# Side-chain requirements of a minibinder for a Bacillales oxidoreductase

The site on this NAD(P)H-dependent oxidoreductase from Bacillales poses a problem of mixed chemistry. Prolines, leucines and aromatic rings lie among glutamines, charged side chains and exposed backbone. A binder must cover nonpolar surface while compensating polar groups for the water they lose.

Target sequence: MKLLAIYGSSRKNGNTEALTKIVLQNLDKNSYNEIFLMDYQIKPIIDQRHTSTGFQRINDDYDNLAKELLNHDAILFATPLYWYGMSGQLKIFIDRFSQSIRSQEYDFKEEMKGKKIYLVIVGGESAPYTALPLVQQFQLICQFLELDFRGYIIGKGVKPLEVLEDEESILQAKQLGKKIKTDLFK

Starting minibinder, 63 residues: LTEEERKILLQNYKQHLLYFKRLFDAPGGWESMTPEQRKYVRDIFKRNGIDLTDEEIIELIKS

Computed backbone of the complex, before any changes:
């Protein structure tokens, strides 16, 4: 089984990436792939569900990234906590699922069904409280797509790499990594 | 988990319990939640990595 780690970060080498690397550090390098949404061109959803033509293909990177999702058994979403939610880039990507659900090229709901989902959130000192709406949002997303929401962690760090100084954050990441390893190898 | 590592991970759950106390309008906290509300909270805690007993949750409230 393979894991796809999807980063919604707005910059490289920040706290979210650093904490996620700890989650992944004891996994076999051949058991996961990593993508940074900021490296791709993903346009916002255009809601065409009620037009005579239906959803039209948008010329960007989304279709290839959707295929990457479908080719993995587990997905880890890693996002900073921006305004009590996921990053804008991650939200834009997830909104495009409305296109995928209506695709004639693949059955998105059936192919996503049963995939394991993991969530890494990094915010400020209050994130253990303020990130919970985002956790609940992911619960609903997973419920709708019949995904297996296996776990989440909430790291604390504002200054560059500050999350690595937070003992609670590091222990959560190590525990999530153990859970992922067990889930991938059974 | 060692006992020390478990105590470190439990710090987040004080904030989680405060959040759910307010969400469920449960002024007595954990003990005033319904069995369904408590199950919802325990399911969330499990996803955060620790399966807590009622005794552990009550101890968190006191500290």
């Amino acid at each position: 089984m393979k894991l796809l780690a999807i980063y919604g970060s707005s910059r490289k080498n920040g706290n979210t990436e650093a904490l996620t690397k700890i989650v992944l550090q004891n996994l076999d390098k051949n058991s996961y792939n990593e993508i940074f949404l900021m490296d791709y061109q993903i346009k916002p959803i255009i809601d065409q569900r009620h037009t005579s033509t239906g959803f039209q293909r948008i010329n960007d990177d989304y279709d290839n990234l959707a295929k990457e999702l479908l080719n993995h058994d587990a997905i880890l979403f890693a996002t900073p906590l921006y305004w009590y939610g996921m990053s804008g880039q991650l939200k834009i990507f997830i909104d495009r699922f409305s296109q995928s659900i209506r695709s004639q090229e693949y059955d998105f709901k059936e192919e996503m069904k049963g995939k394991k989902i993991y969530l890494v959130i990094v915010g400020g000192e209050s994130a253990p409280y303020t990130a919970l709406p985002l956790v609940q949002q992911f619960q609903l997303i997973c419920q709708f797509l019949e995904l297996d929401f296996r776990g989440y962690i909430i790291g604390k760090g504002v200054k560059p790499l500050e999350v690595l100084e937070d003992e609670e954050s590091i222990l959560q990441a190590k525990q999530l990594g153990k859970k992922i390893k067990t889930d991938l190898f059974k | 988990l060692t006992e020390e590592e478990r105590k470190i991970l439990l710090q987040n759950y004080k904030q989680h319990l405060l959040y759910f106390k307010r969400l469920f309008d449960a002024p007595g906290g954990w003990e005033s939640m319904t069995p369904e509300q408590r199950k919802y909270v325990r399911d969330i805690f499990k996803r955060n990595g620790i399966d807590l007993t009622d005794e552990e949750i009550i101890e968190l409230i006191k500290s």

Every structure and binding effect described here is a computational prediction, not a measurement. Each trial edits the working design, meaning the best binder so far, and is compared with it.

## 1. Leu1Met/Arg47Met

Leu1Met/Arg47Met is likely an improvement. At the binder's N-terminus, either residue rests against target Gln175. In helix 2, Met47 gives up arginine's hydrogen bonds to the backbone of target Phe149 and Tyr152, but lies against both residues and Gly151, and its own backbone bonds to target Lys179. Binder Tyr40 also gains contact with target Gln139. A flexible nonpolar chain may suit this patch, although the trial does not separate the edits. Both are carried forward.

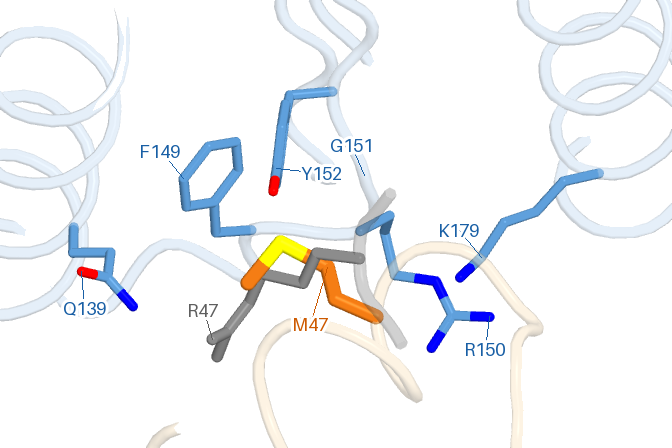
Arg47Met, with the old side chain gray, the new one orange, and target residues including Phe149, Tyr152 and Lys179 blue. The close-ups each come from a single predicted structure, whose polar contacts are dashed; only those that persist from model to model count as bonds in the text.

## 2. Gln11Lys/Asn48Gln

Variant Gln11Lys/Asn48Gln has higher predicted affinity than the working design. Position 11, in binder helix 1, only grazes target Glu168 before and after. In helix 2, Gln48 keeps asparagine's contact with target Tyr152 and the hydrogen bond to its backbone. These unchanged contacts do not explain the gain, though charge attraction or the amide's longer reach could contribute. Both edits are kept.

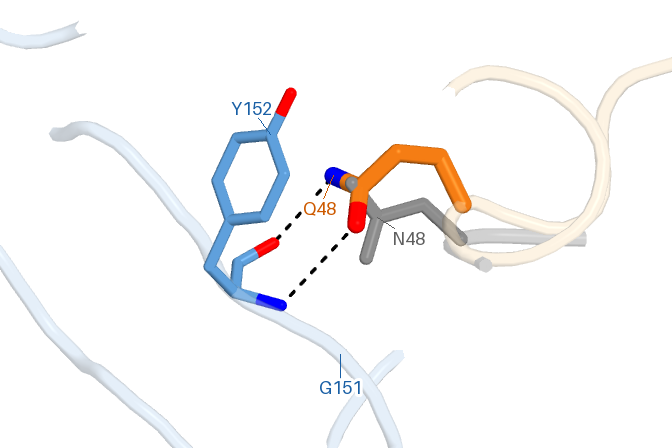
Asn48Gln beside target Gly151 and Tyr152.

## 3. Gln48Val

The change Gln48Val is predicted to loosen the binder's hold. Valine still touches target Tyr152, but its hydrocarbon side chain cannot bond to that residue's backbone. The missing hydrogen bond probably accounts for the decline, and Gln48 stays.

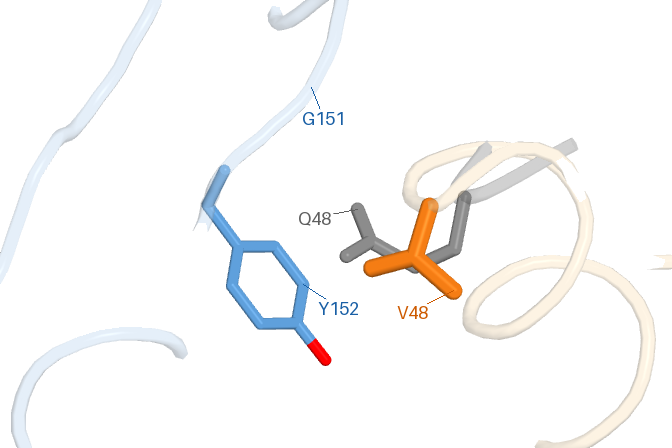
Gln48Val with target Gly151 and Tyr152.

## 4. Asn12Gln

Engineered into the working design, Asn12Gln tightens modelled binding. In helix 1, Asn12 touches target Pro128 and Glu168 and bonds to the latter through its own backbone. Gln12 keeps Pro128 and exchanges the Glu168 contacts for hydrogen bonds to target Gln172 and the backbone of Ile154. The extra methylene apparently brings the amide within reach of these partners. The edit is carried forward.

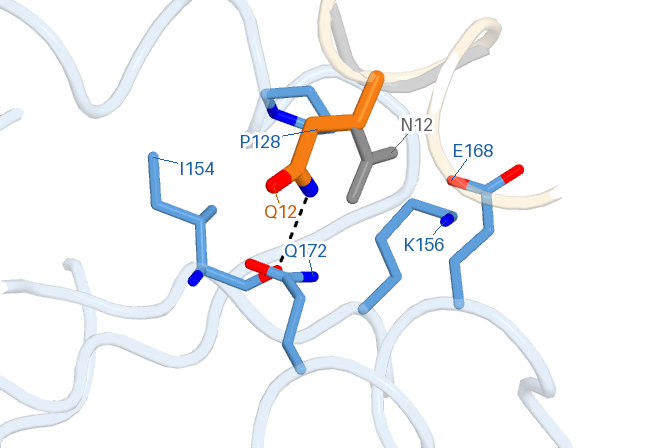
Asn12Gln among target Pro128, Ile154, Glu168 and Gln172.

## 5. Ile8Phe

Ile8Phe is likely a major setback. In helix 1, Ile8 nestles against target Glu167, Glu168 and Leu171, whereas the variant cannot be placed reliably on the target. The rigid ring may be too large for this space, and Ile8 is retained.

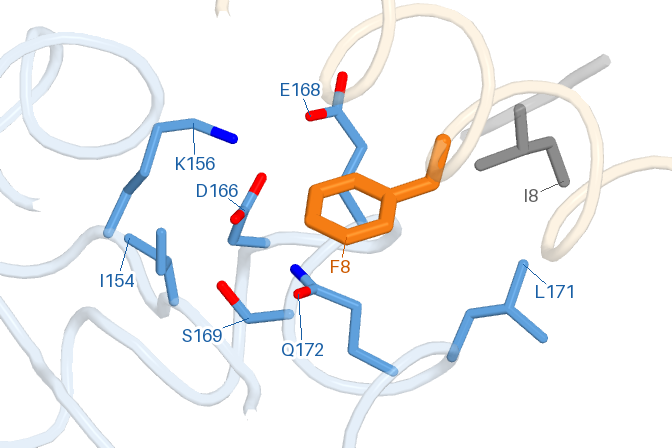
Ile8Phe laid onto the earlier design's pose, near target Glu168, Leu171 and Gln172.

## 6. Tyr19Glu

Variant Tyr19Glu has far lower computed affinity. Tyr19, in helix 1, covers target Tyr129, Leu132 and Pro133 and hydrogen-bonds to Gln136. No dependable arrangement emerges for the variant, but replacing a broad ring with a carboxylate plausibly sacrifices packing and puts charge against nonpolar surface. Tyr19 stays.

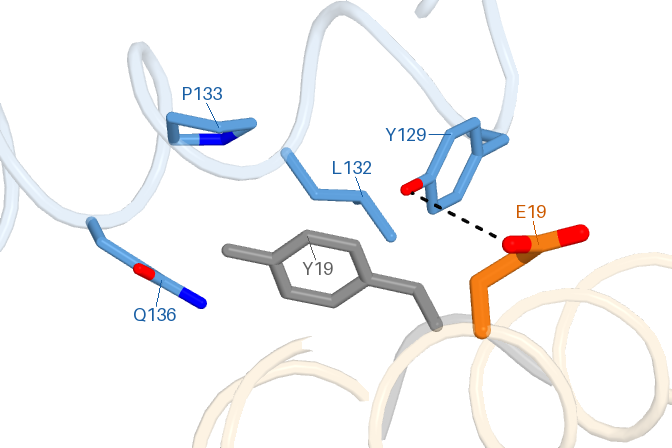
Tyr19Glu with target Tyr129, Leu132, Pro133 and Gln136.

## 7. Glu5Asp/Gln48Ile

With Glu5Asp/Gln48Ile, the expected hold on the target is much looser. The shorter Asp5 in helix 1 still touches target Leu171 but loses the hydrogen bond to Gln175. Ile48 likewise touches target Tyr152 without bonding to its backbone, as valine does in trial 3. Either loss may contribute, and neither edit is kept.

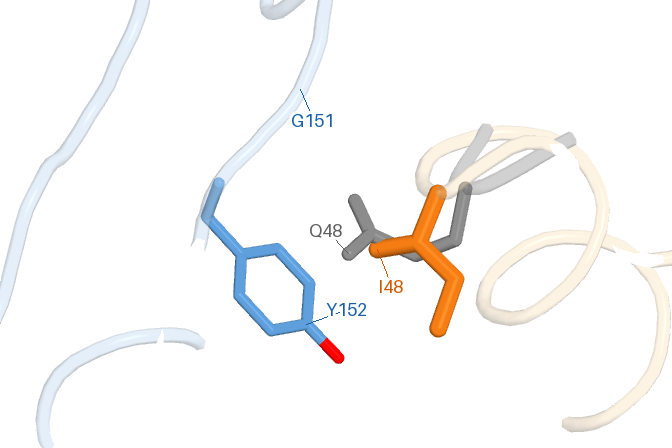
Gln48Ile beside target Gly151 and Tyr152.

## 8. Ile8Phe/Tyr40Phe

Introduced together, Ile8Phe/Tyr40Phe greatly weakens predicted binding. In helix 2, Tyr40 hydrogen-bonds to target Gln136 and Gln139, and phenylalanine lacks the hydroxyl for this role. The variant's placement is uncertain, however, and Ile8Phe is already very damaging alone, so the cost of removing the hydroxyl is unknown. Both edits are dropped.

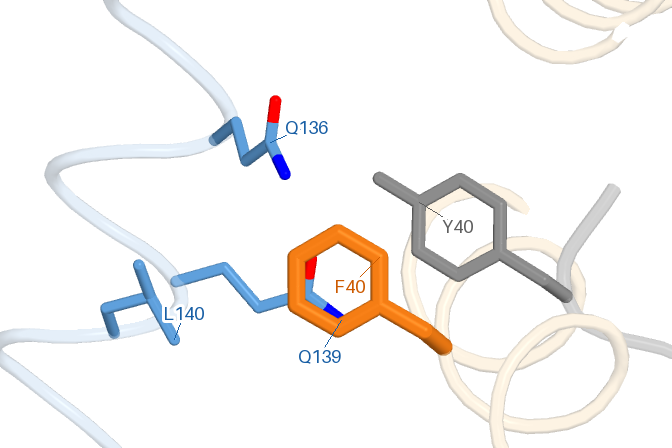
Tyr40Phe with target Gln136, Gln139 and Leu140.

## 9. Leu9Arg/Ile44Val

Leu9Arg/Ile44Val is likely a large step backward. Leu9 in helix 1 sits against target Leu171, while Ile44 in helix 2 only brushes target Gln139 and Tyr152. The variant yields no trustworthy complex. A charge at the leucine-to-leucine contact is a plausible cause, but the edits are not separated, and neither is adopted.

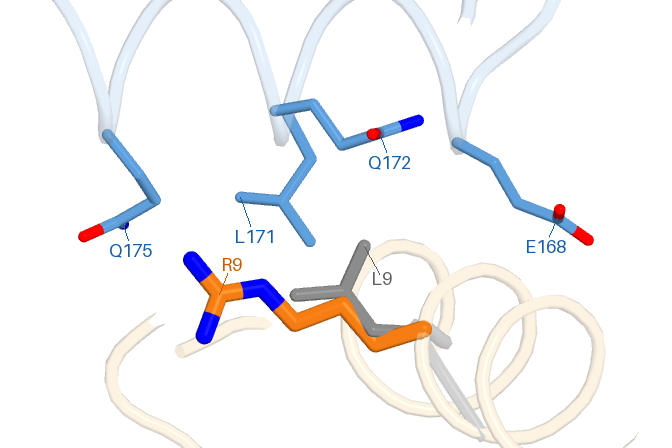
Leu9Arg superimposed on the earlier design's pose, near target Glu168, Leu171, Gln172 and Gln175.

## 10. His16Asn/Met47Val

Variant His16Asn/Met47Val has much lower modelled affinity. His16, in helix 1, contacts target Pro128, Leu132 and Tyr152, with hydrogen bonds to Tyr152 and the Pro128 backbone. Binder Met47 stretches along target Phe149 through Tyr152. Both replacements are smaller and may fall short of these partners, although their contacts cannot be assigned with confidence. The working design is unchanged.

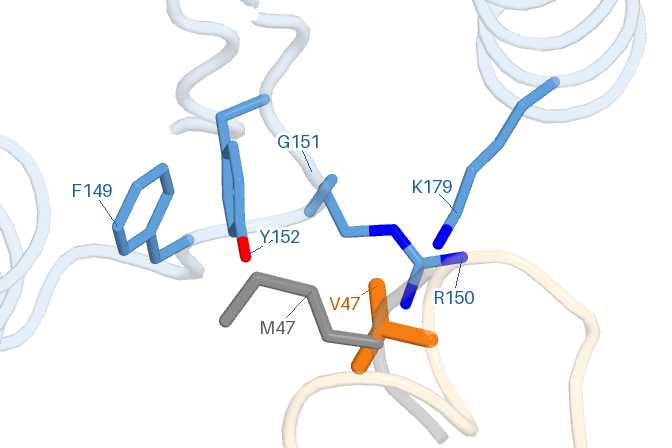
Met47Val laid onto the earlier design's pose, beside target Phe149, Arg150, Gly151 and Tyr152.

## 11. Ile8Thr/Leu23Phe

The change Ile8Thr/Leu23Phe leaves a far looser predicted hold. The smaller, more polar Thr8 keeps target Glu168 and Leu171 but loses Glu167. Farther along helix 1, Phe23 presses on target Gln136, which leucine scarcely reaches. Binder Ile44 gains packing against target Tyr152, while binder Leu18 leaves target Tyr129. A need for isoleucine's shape would agree with trial 5, but Phe23 may share responsibility. Neither edit is kept.

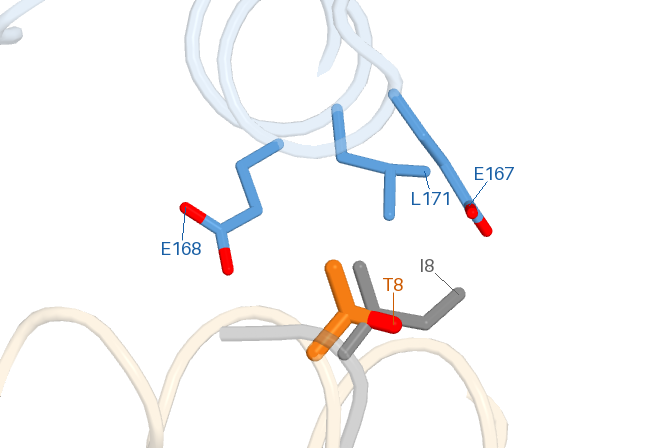
Ile8Thr with target Glu167, Glu168 and Leu171.

## 12. Leu9Ala

Built into the working design, Leu9Ala sharply loosens computed binding. Alanine's methyl group probably cannot replace leucine against target Leu171, and the variant has no well-defined position on the target. This isolated edit suggests that even a modest-looking nonpolar contact can matter greatly, although an effect on the binder's own fold is also possible. Leu9 stays.

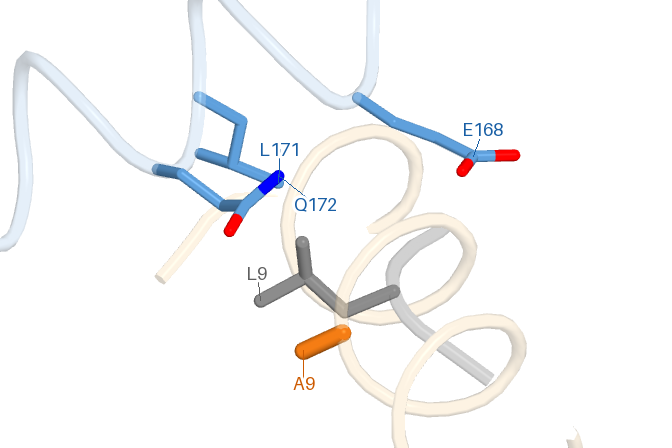
Leu9Ala overlaid on the earlier design's pose, near target Glu168, Leu171 and Gln172.

## 13. Glu5Met/Met47Tyr

Glu5Met/Met47Tyr is likely a severe setback. The first edit removes the glutamate that bonds to target Gln175, and the second puts a rigid ring where methionine follows target Phe149 through Tyr152. Either could disturb the fit, but the modelled complex is too uncertain to say. Both are discarded.

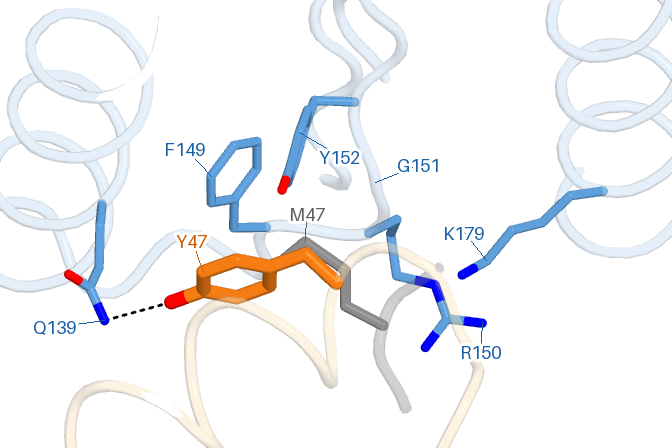
Met47Tyr with target Phe149, Arg150, Tyr152 and Lys179.

## 14. Leu9Met/His16Tyr

Variant Leu9Met/His16Tyr has far lower expected affinity. Met9 keeps target Leu171 and adds Glu168 and Gln172. Tyr16 still touches target Pro128 and Leu132, but loses histidine's hydrogen bonds and its packing against Tyr152.

Elsewhere, binder Gln12 gains a backbone hydrogen bond to target Glu168, and binder Ile44 gains packing and a backbone bond with target Tyr152. Binder Tyr40 loses packing against target Gln139, and binder Met47 loses target Gly151 and Lys179. The larger ring may shift the interface, though Met9 cannot be excluded as a cause. Neither edit is retained.

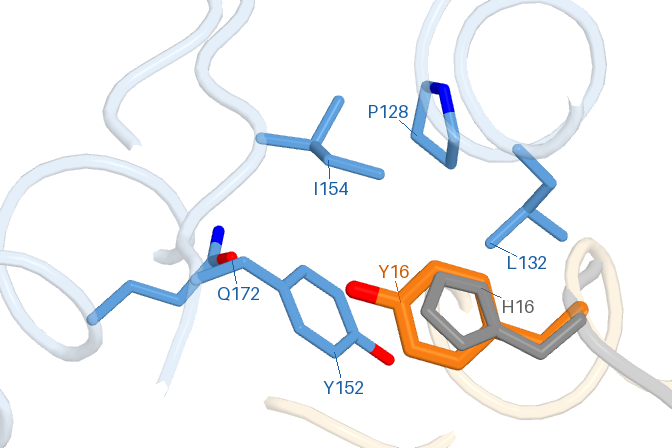
His16Tyr among target Pro128, Leu132 and Tyr152.

## 15. Met47Arg

With Met47Arg, the predicted hold is much looser. Arginine regains its bonds to the backbone of target Phe149 and Tyr152, but gives up the Arg150 contact and the Lys179 bond. Target Gln172 now bonds to binder Gln48 instead of Gln12, target Tyr152 packs against binder Ile44 instead of His16, and binder Leu18 loses target Tyr129. Positive charge near target Arg150 and Lys179 may be unfavorable. This isolated reversal supports a role for methionine in the gain of trial 1, and Met47 stays.

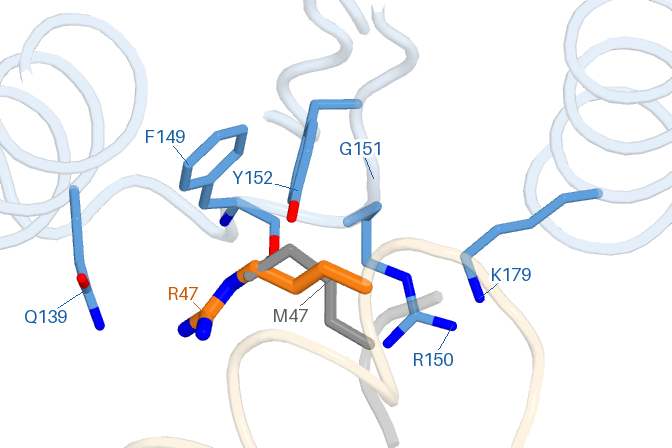
Met47Arg beside target Phe149, Arg150, Tyr152 and Lys179.

## The resulting design and the target's preferences

The best design is that of trial 4, which carries Leu1Met/Gln11Lys/Asn12Gln/Arg47Met/Asn48Gln. It is predicted to bind far better than the start, and its interface is modelled with confidence.

Final sequence: MTEEERKILLKQYKQHLLYFKRLFDAPGGWESMTPEQRKYVRDIFKMQGIDLTDEEIIELIKS

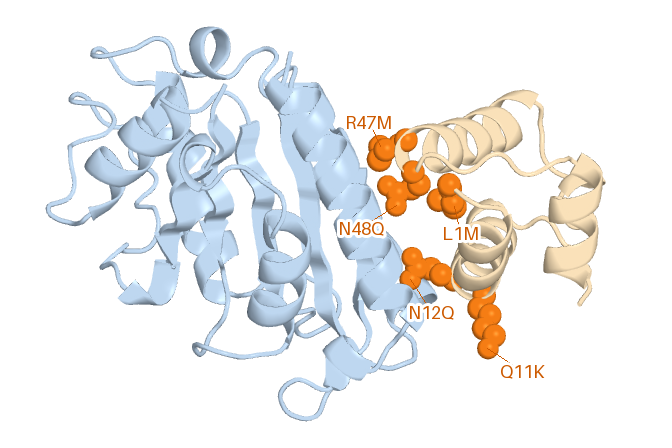
The whole final complex, with the target pale blue, the binder pale orange and side chains that differ from the start as orange spheres.

The predictions favor closely fitted nonpolar side chains on the binder: Ile8 and Leu9 at target Leu171, the ring of Tyr19 over target Tyr129, Leu132 and Pro133, and a flexible, uncharged Met47 along target Phe149 through Tyr152. They also favor amides that reach exposed backbone, with binder Gln12 bonding to target Ile154 and binder Gln48 to target Tyr152.

The hydrogen bonds of binder Glu5, His16 and Tyr40 appear worth preserving, although these positions are varied only in paired edits. The separate contributions of Met1 and Lys11 are also unresolved. The predictions argue against an aromatic ring at binder position 8, a very short side chain at 9, an acid at 19, arginine at 47 and a branched hydrocarbon at 48.